# Designing a minibinder against a Nocardia DUF4367 protein

The target is a DUF4367 domain-containing protein from Nocardia, and the sequence used may be just one domain of it. The binding site combines an exposed strand with neighboring loops and helices, offering backbone hydrogen bonds, nonpolar surface and positively charged side chains.

Target sequence: MTDIDEAEITTELVLATGEAAAVAYPDWTHAVSTRVQTSRGVSTTIVVAYRGEEGSVVSLFDHRDISHRVRRNSNKLFIAQGEEWAGMKCTVARSGKFRIEYSYDSDEAIRWTNQVFSGLTPEETVEILRPQEM

Starting binder, 92 residues: QLPAPSEEEVRNMDPSIPTEFVDLLMDIDPAVAPTQDAAARLAAEVLERAFARPTGARRVRVRYALRPDGTLPVFLESRREIAYVRLPLPDD

Backbone model:
Amino acid sequence: MTDIDEAEITTELVLATGEAAAVAYPDWTHAVSTRVQTSRGVSTTIVVAYRGEEGSVVSLFDHRDISHRVRRNSNKLFIAQGEEWAGMKCTVARSGKFRIEYSYDSDEAIRWTNQVFSGLTPEETVEILRPQEM
Amino acid sequence: QLPAPSEEEVRNMDPSIPTEFVDLLMDIDPAVAPTQDAAARLAAEVLERAFARPTGARRVRVRYALRPDGTLPVFLESRREIAYVRLPLPDD
Repeated sequence: MTDIDEAEITTELVLATGEAAAVAYPDWTHAVSTRVQTSRGVSTTIVVAYRGEEGSVVSLFDHRDISHRVRRNSNKLFIAQGEEWAGMKCTVARSGKFRIEYSYDSDEAIRWTNQVFSGLTPEETVEILRPQEM
Repeated sequence: QLPAPSEEEVRNMDPSIPTEFVDLLMDIDPAVAPTQDAAARLAAEVLERAFARPTGARRVRVRYALRPDGTLPVFLESRREIAYVRLPLPDD
């Protein structure tokens, strides 16, 4: 994977993350999408939307195209980077600024995903993922 | 437009137990599970382990029904907790 291909994948992930946040808050200020490897060949994805201090885990049941774009592009990053990280966290500000962080510690990464795997309440997940600055 | 669970799975459901849907986006690599049925079985196994963890030492058995659109409603055998799993789309 070339740097140009990864930049394109990152751009698409950032755009899809913002579109997903808009499902919950049309006036979102920040959005976070994550991908966590839960076992060999199995991953989970969530998106959390923020509007100022408010935060919500986004329901994408009825938004298959948006969820597919998030999942597809985060999977492309995973493959491009050698299939080594346990979790990826993509933070997006409404301005277009973004940050992508990775974890290679499964115990840390599992806290970034769905309550079924993390054991955290949605409110705890919102706080764990809340962007600190941007 | 939910696909029906098997007749055995329906018999194990208690319709008086409230259904709680958890939006879970799960992707399964086709190299590990090359058919939707294999992916559904693997998803069910993964969910059984995950649901056991949040509920402590309690054993949880998971049943599923694969919908034509590739989504997988997942049912706990006790029928107290229902998960809705979205399986990956076919290979692109």

All structures and binding effects described here are computed estimates that experiments have yet to test.

In the starting model, the binder's first strand and the loop after it pair with the target backbone at G41, S43 and T45. The binder's second helix lies against target V42, V116 and F117. Each trial is compared with the parent, the best design so far, and substitutions are carried forward only when the variant is favored.

## The paired strand

Trial 1 makes L25E, and the calculation shows no real preference. Binder L25 pairs with the backbone of target T45 and packs against target T45, L60, S67 and R71. Glutamate keeps the pairing and trades target L60 for F61, adding a hydrogen bond to target S67 and a salt bridge with target R71. These polar gains may offset the lost leucine packing.

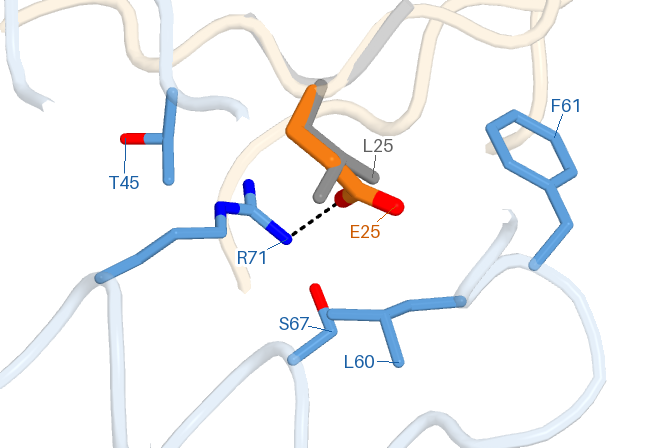
L25E near target T45, L60, S67 and R71, with the old side chain gray, the new one orange and target residues blue. These views use one predicted model apiece and draw its polar contacts as dashes; some don't hold up in repeat predictions, and the text doesn't count them.

Trial 2, D27L+D29Q, is strongly disfavored by the calculation. In the parent, binder D27 and D29 form backbone hydrogen bonds with target S43 and G41, and D27 makes a salt bridge with target R71. The variant has no reliably predicted binding arrangement. Removing negative charge beside an arginine is a plausible cause, but neither substitution is tested alone.

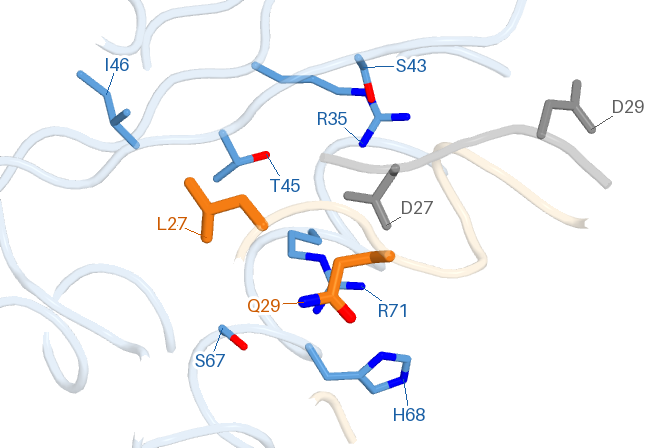
D27L+D29Q laid onto the parent's pose, near target R35, S43 and R71.

With L25D+I28L in trial 3, the calculated outcome hardly changes. Aspartate at binder position 25 bonds to target S67 and R71, but the backbone pairing with target T45 disappears. Binder L28 rests on target V42 just as isoleucine does. The binder shifts, apparently exchanging one set of contacts for a comparable one.

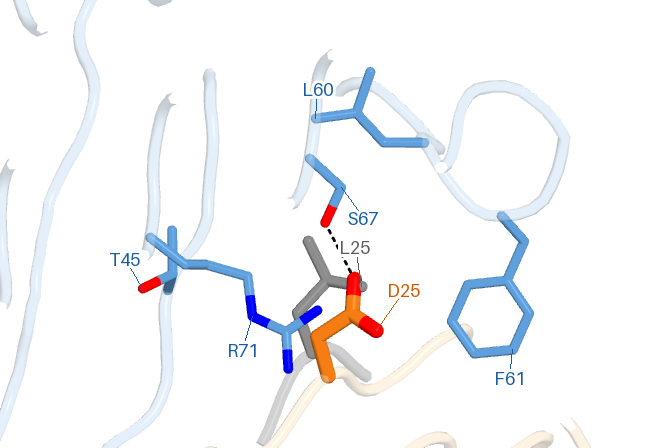
L25D beside target T45, S67 and R71.

## Around the binder's third strand and second helix

Trial 4 introduces E77V, which is neither favored nor disfavored. Neither side chain at this third-strand position makes lasting contact with the target. The binder moves, and its Y84 and R86 lose interactions with target F61, suggesting that those interactions are dispensable here.

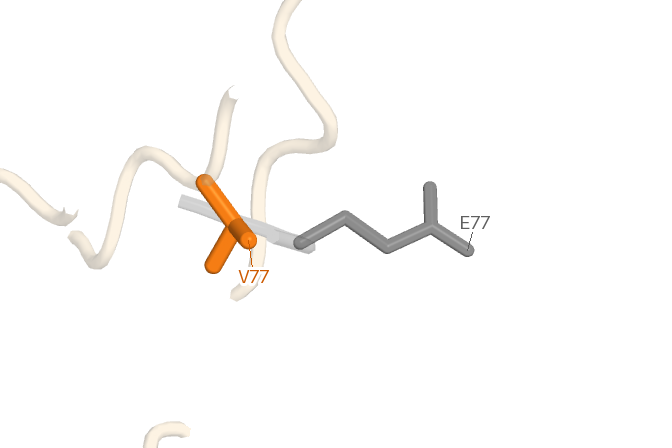
E77V, with no target residue close enough to draw.

The calculation favors D37E+R53A in trial 5, and this variant becomes the parent. Both positions lie in the second helix, without steady target contact before or after. Elsewhere, binder M26 gains a backbone hydrogen bond to target R71, binder L24 trades target F117 for V116, and binder R86 is no longer near the like charge of target R64. The benefit seems indirect, and this trial cannot assign it to either substitution.

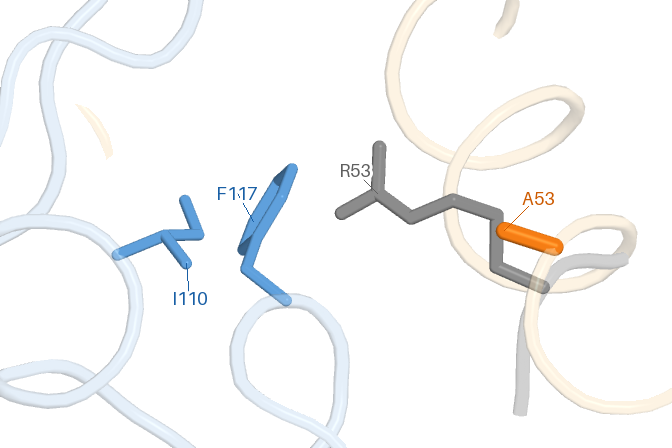
R53A with target I110 and F117.

Trial 6 adds P54A and is strongly favored, giving a new parent with D37E+R53A+P54A. Proline has no steady target contact, and alanine only grazes target V116, F117 and G119. Farther away, binder E20 and D23 gain hydrogen bonds to target Q115 and N114, and binder L24 settles against target T44, while binder L24 and F51 lose packing on target V116. Alanine restores the backbone NH that proline lacks, so it may regularize the end of the helix and help seat the neighboring strand.

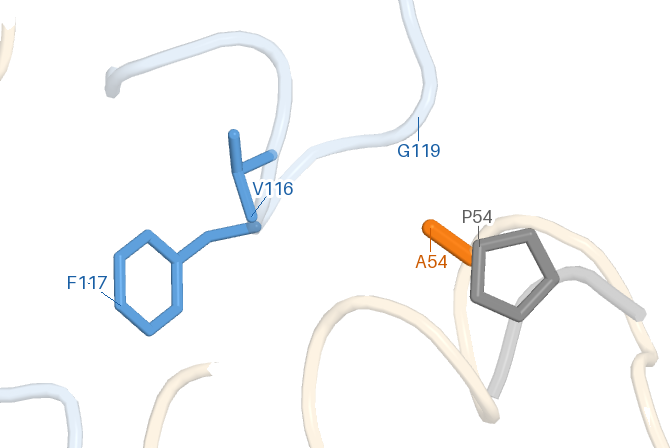
P54A beside target V116, F117 and G119.

## Across the strand and helix

In trial 7, L25E is strongly disfavored by the calculation. Glutamate again bonds to target S67 and R71, but loses leucine's contact with target L60 without picking up target F61. Its binder neighbor L24 also leaves target T44 and F117 for V116. The same substitution is neutral in trial 1, so the current arrangement seems to depend more on leucine. A result on one parent need not transfer to another.

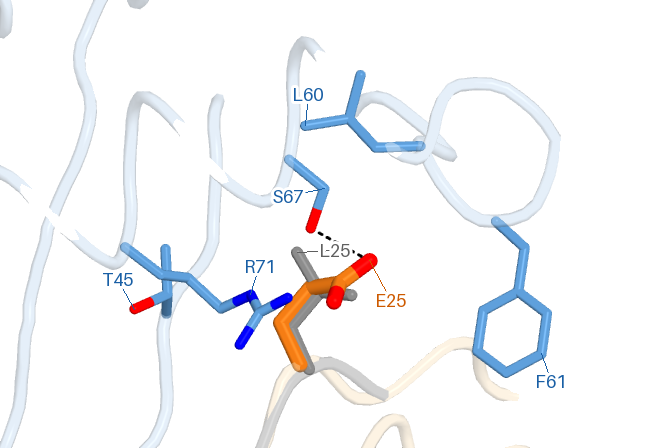
L25E among target T45, L60, S67 and R71.

Q36R, in trial 8, makes little difference to the calculation. Neither glutamine nor arginine at this second-helix position engages the target consistently, which probably explains why the added charge is tolerated.

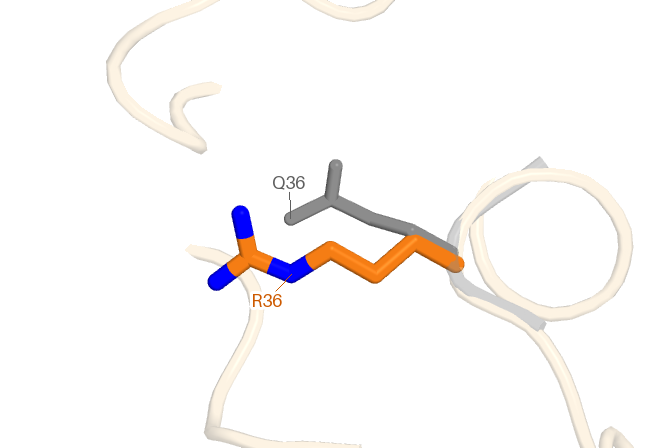
Q36R, with no target residue near enough to show.

Trial 9 restores the starting arginine with A53R, and the calculation strongly disfavors it. Neither residue holds a target contact, yet binder E20 loses its hydrogen bond to target Q115 and binder L24 comes away from target T44 and F117. This isolates position 53 as important in the current parent. A small side chain may let the helix and strand seat better, although direct contacts do not explain the effect.

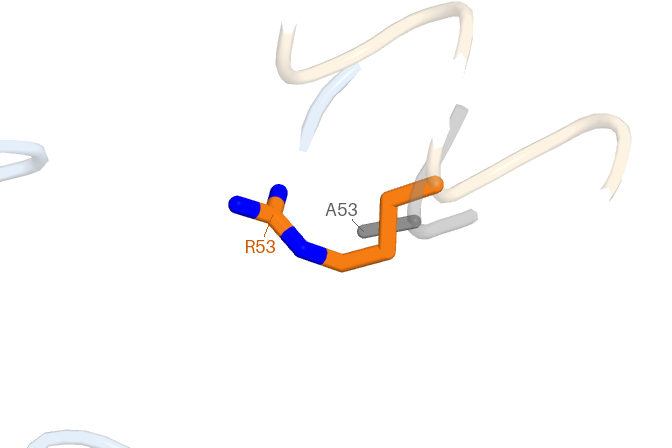
A53R, with no target residue within drawing range.

Trial 10 combines L25E+A53R and is strongly disfavored. Binder E25 makes its polar bonds to target S67 and R71 while losing target L60, and binder R53 merely brushes target F117. Binder L24 again departs from target T44 and F117. Each substitution is costly alone on this parent, and neither rescues the other.

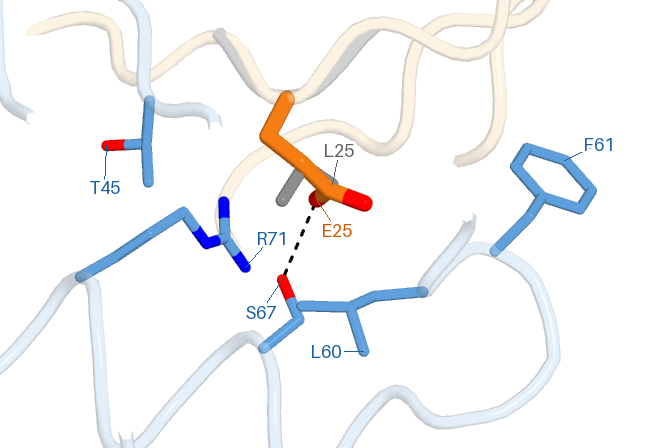
L25E near target T45, L60, S67 and R71.

## The surface around target V42, V116 and F117

The calculation strongly disfavors trial 11, V22I+F51I. Binder V22 packs against target Q115 and V116, whereas isoleucine makes only slight contact with target N114. Binder position 51 stays at the fringe of target V116 with either side chain. The hydrogen bonds from binder E20 and D23 to target Q115 and N114 also disappear. An extra carbon at position 22 may spoil a close fit, but F51I could contribute by altering the binder's own packing.

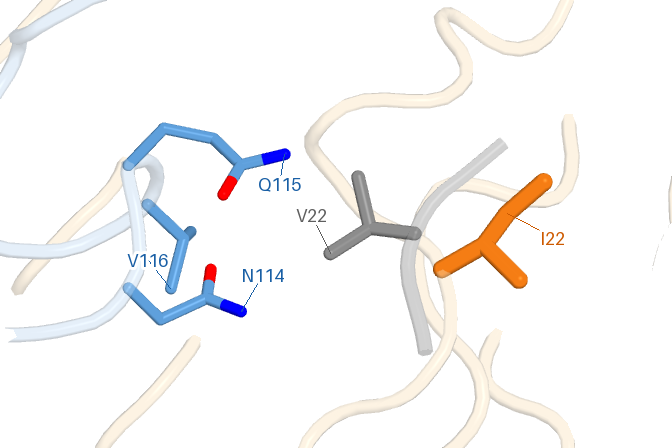
V22I beside target N114, Q115 and V116.

Trial 12 tries L42E and comes out roughly level with the parent. Binder L42 packs against target V42, which glutamate scarcely reaches, and binder D27 loses a salt bridge with target R35. The small effect of these losses suggests that leucine's packing here is not essential.

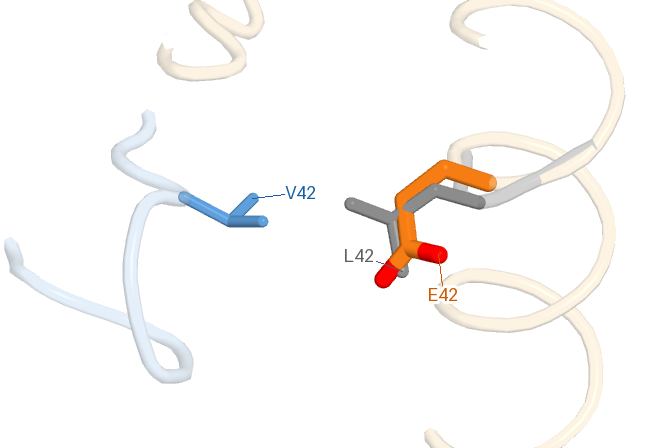
Binder L42E next to target V42.

For L47I, in trial 13, the calculation is essentially indifferent. Binder L47 lies against target V116 and F117, and isoleucine touches both more lightly. Keeping a nonpolar side chain of the same size may be enough at this helix position.

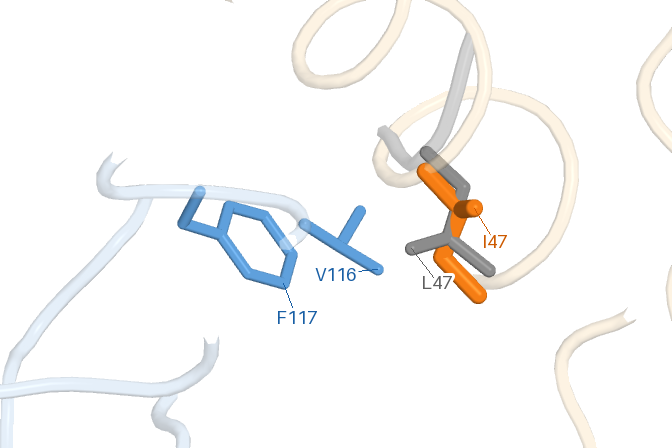
L47I facing target V116 and F117.

Trial 14, L24I+D29P, is strongly disfavored by the calculation. Binder L24 packs against target T44, N114 and F117, while isoleucine rests on target V116 instead. Binder D29 loses its backbone hydrogen bond with target G41 on becoming proline, which has no NH to donate. Either the altered branching or the broken pairing could be responsible.

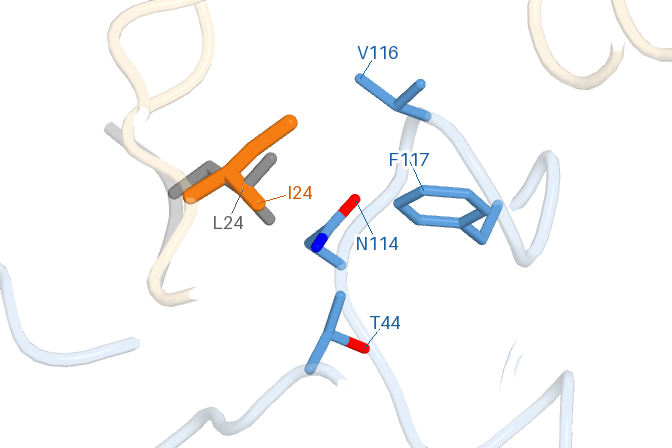
L24I with target T44, N114, V116 and F117.

L42K is disfavored by the calculation in trial 15. Lysine packs against target V42, as leucine does, so that contact does not explain the decline. Since glutamate is tolerated here, the sign of the charge may matter more than polarity, perhaps because the site already carries several arginines.

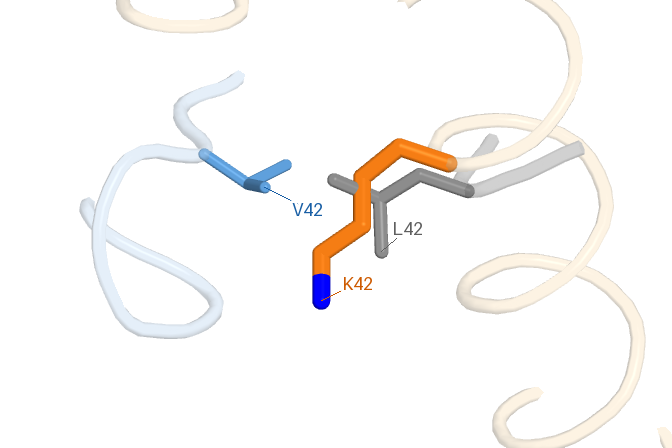
Binder L42K next to target V42.

## The middle of the paired strand and its surroundings

Trial 16 brings M26I+G56R, which the calculation strongly disfavors. Binder M26 packs against target V42, T44 and F117, and its backbone hydrogen-bonds to target R71. Isoleucine keeps only glancing contacts, perhaps because it is shorter and branches near the backbone. Binder position 56 has no steady target contact with either residue, but replacing a flexible loop glycine could carry its own cost.

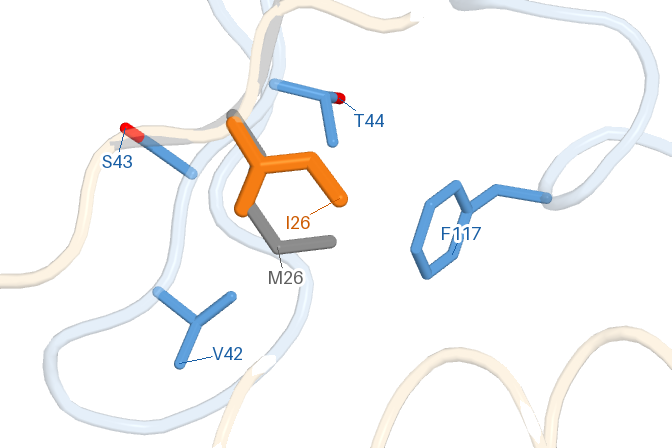
M26I near target V42, S43, T44 and F117.

In trial 17, M26V+R86M is disfavored, though less severely. Valine at binder position 26 only skims target V42, S43, T44 and R71, and no longer reaches target F117. Binder position 86 packs on target F61 as either arginine or methionine. The contacts point toward position 26, consistent with a need for methionine's reach, although neither trial changes it alone.

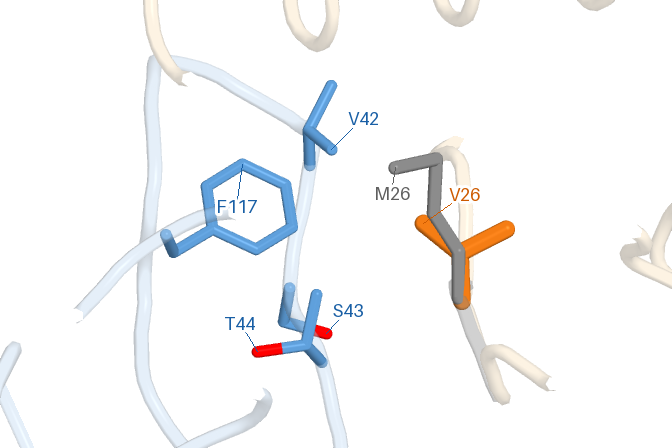
M26V near target V42, S43, T44 and F117.

Trial 18 makes L24E+R86L and is strongly disfavored. Glutamate at binder position 24 retains target T44 and hydrogen-bonds to target N114, but loses target F117. Binder M26 also loses its contacts with target T44 and R71, while binder L86 preserves the packing on target F61. Placing a charge in a largely nonpolar spot is a likely cause, though a contribution from R86L cannot be excluded.

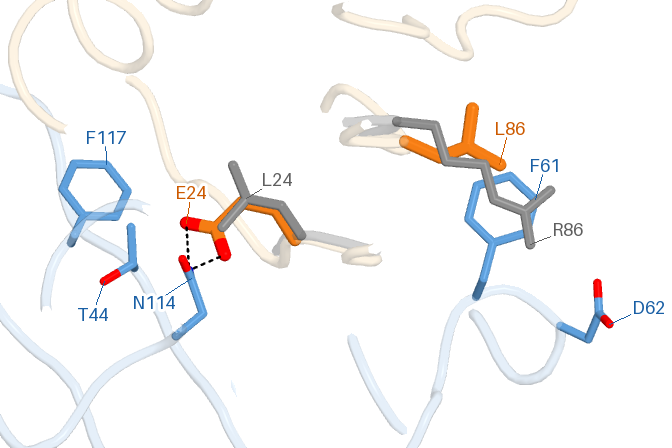
L24E+R86L with target T44, F61, D62, N114 and F117.

## What this target wants from a binder

The best design is the trial 6 variant, carrying D37E+R53A+P54A. The calculation strongly favors it over the start and predicts its interface with confidence.

Final binder: QLPAPSEEEVRNMDPSIPTEFVDLLMDIDPAVAPTQEAAARLAAEVLERAFAAATGARRVRVRYALRPDGTLPVFLESRREIAYVRLPLPDD

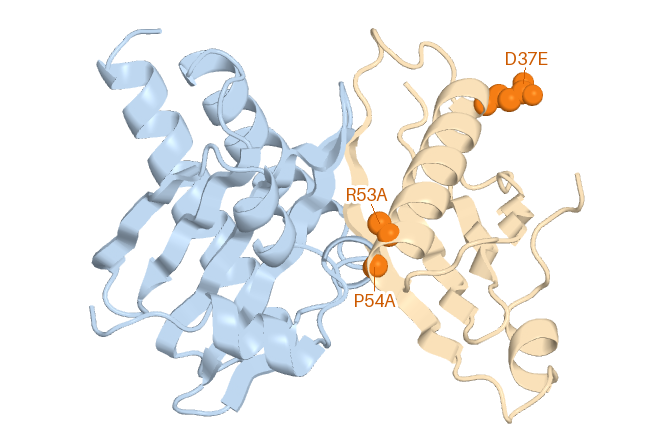
The final complex, with the target pale blue, the binder pale orange and side chains that differ from the start shown as orange spheres.

The predictions favor a binder strand paired with target G41, S43 and T45. On one face, binder L24 and M26 supply nonpolar side chains that reach target T44 and F117. On the other, binder L25 packs against target L60, while acidic binder D27 meets target R35 and R71. Binder V22 fits against target Q115 and V116, and polar binder E20 and D23 hydrogen-bond to target Q115 and S59.

In the second helix, nonpolar binder V46, L47 and A50 cover the patch around target V116 and F117. Alanine is favored at binder positions 53 and 54, despite making little direct contact. Binder positions 36, 42 and 47 tolerate arginine, glutamate and isoleucine, respectively.

In the final binder, the predictions argue against glutamate at 25, lysine at 42, arginine at 53 and proline at 54. Paired substitutions also suggest, less certainly, avoiding isoleucine at 22, isoleucine or glutamate at 24, shorter branched residues at 26, proline at 29 and loss of the acidic pair at 27 and 29.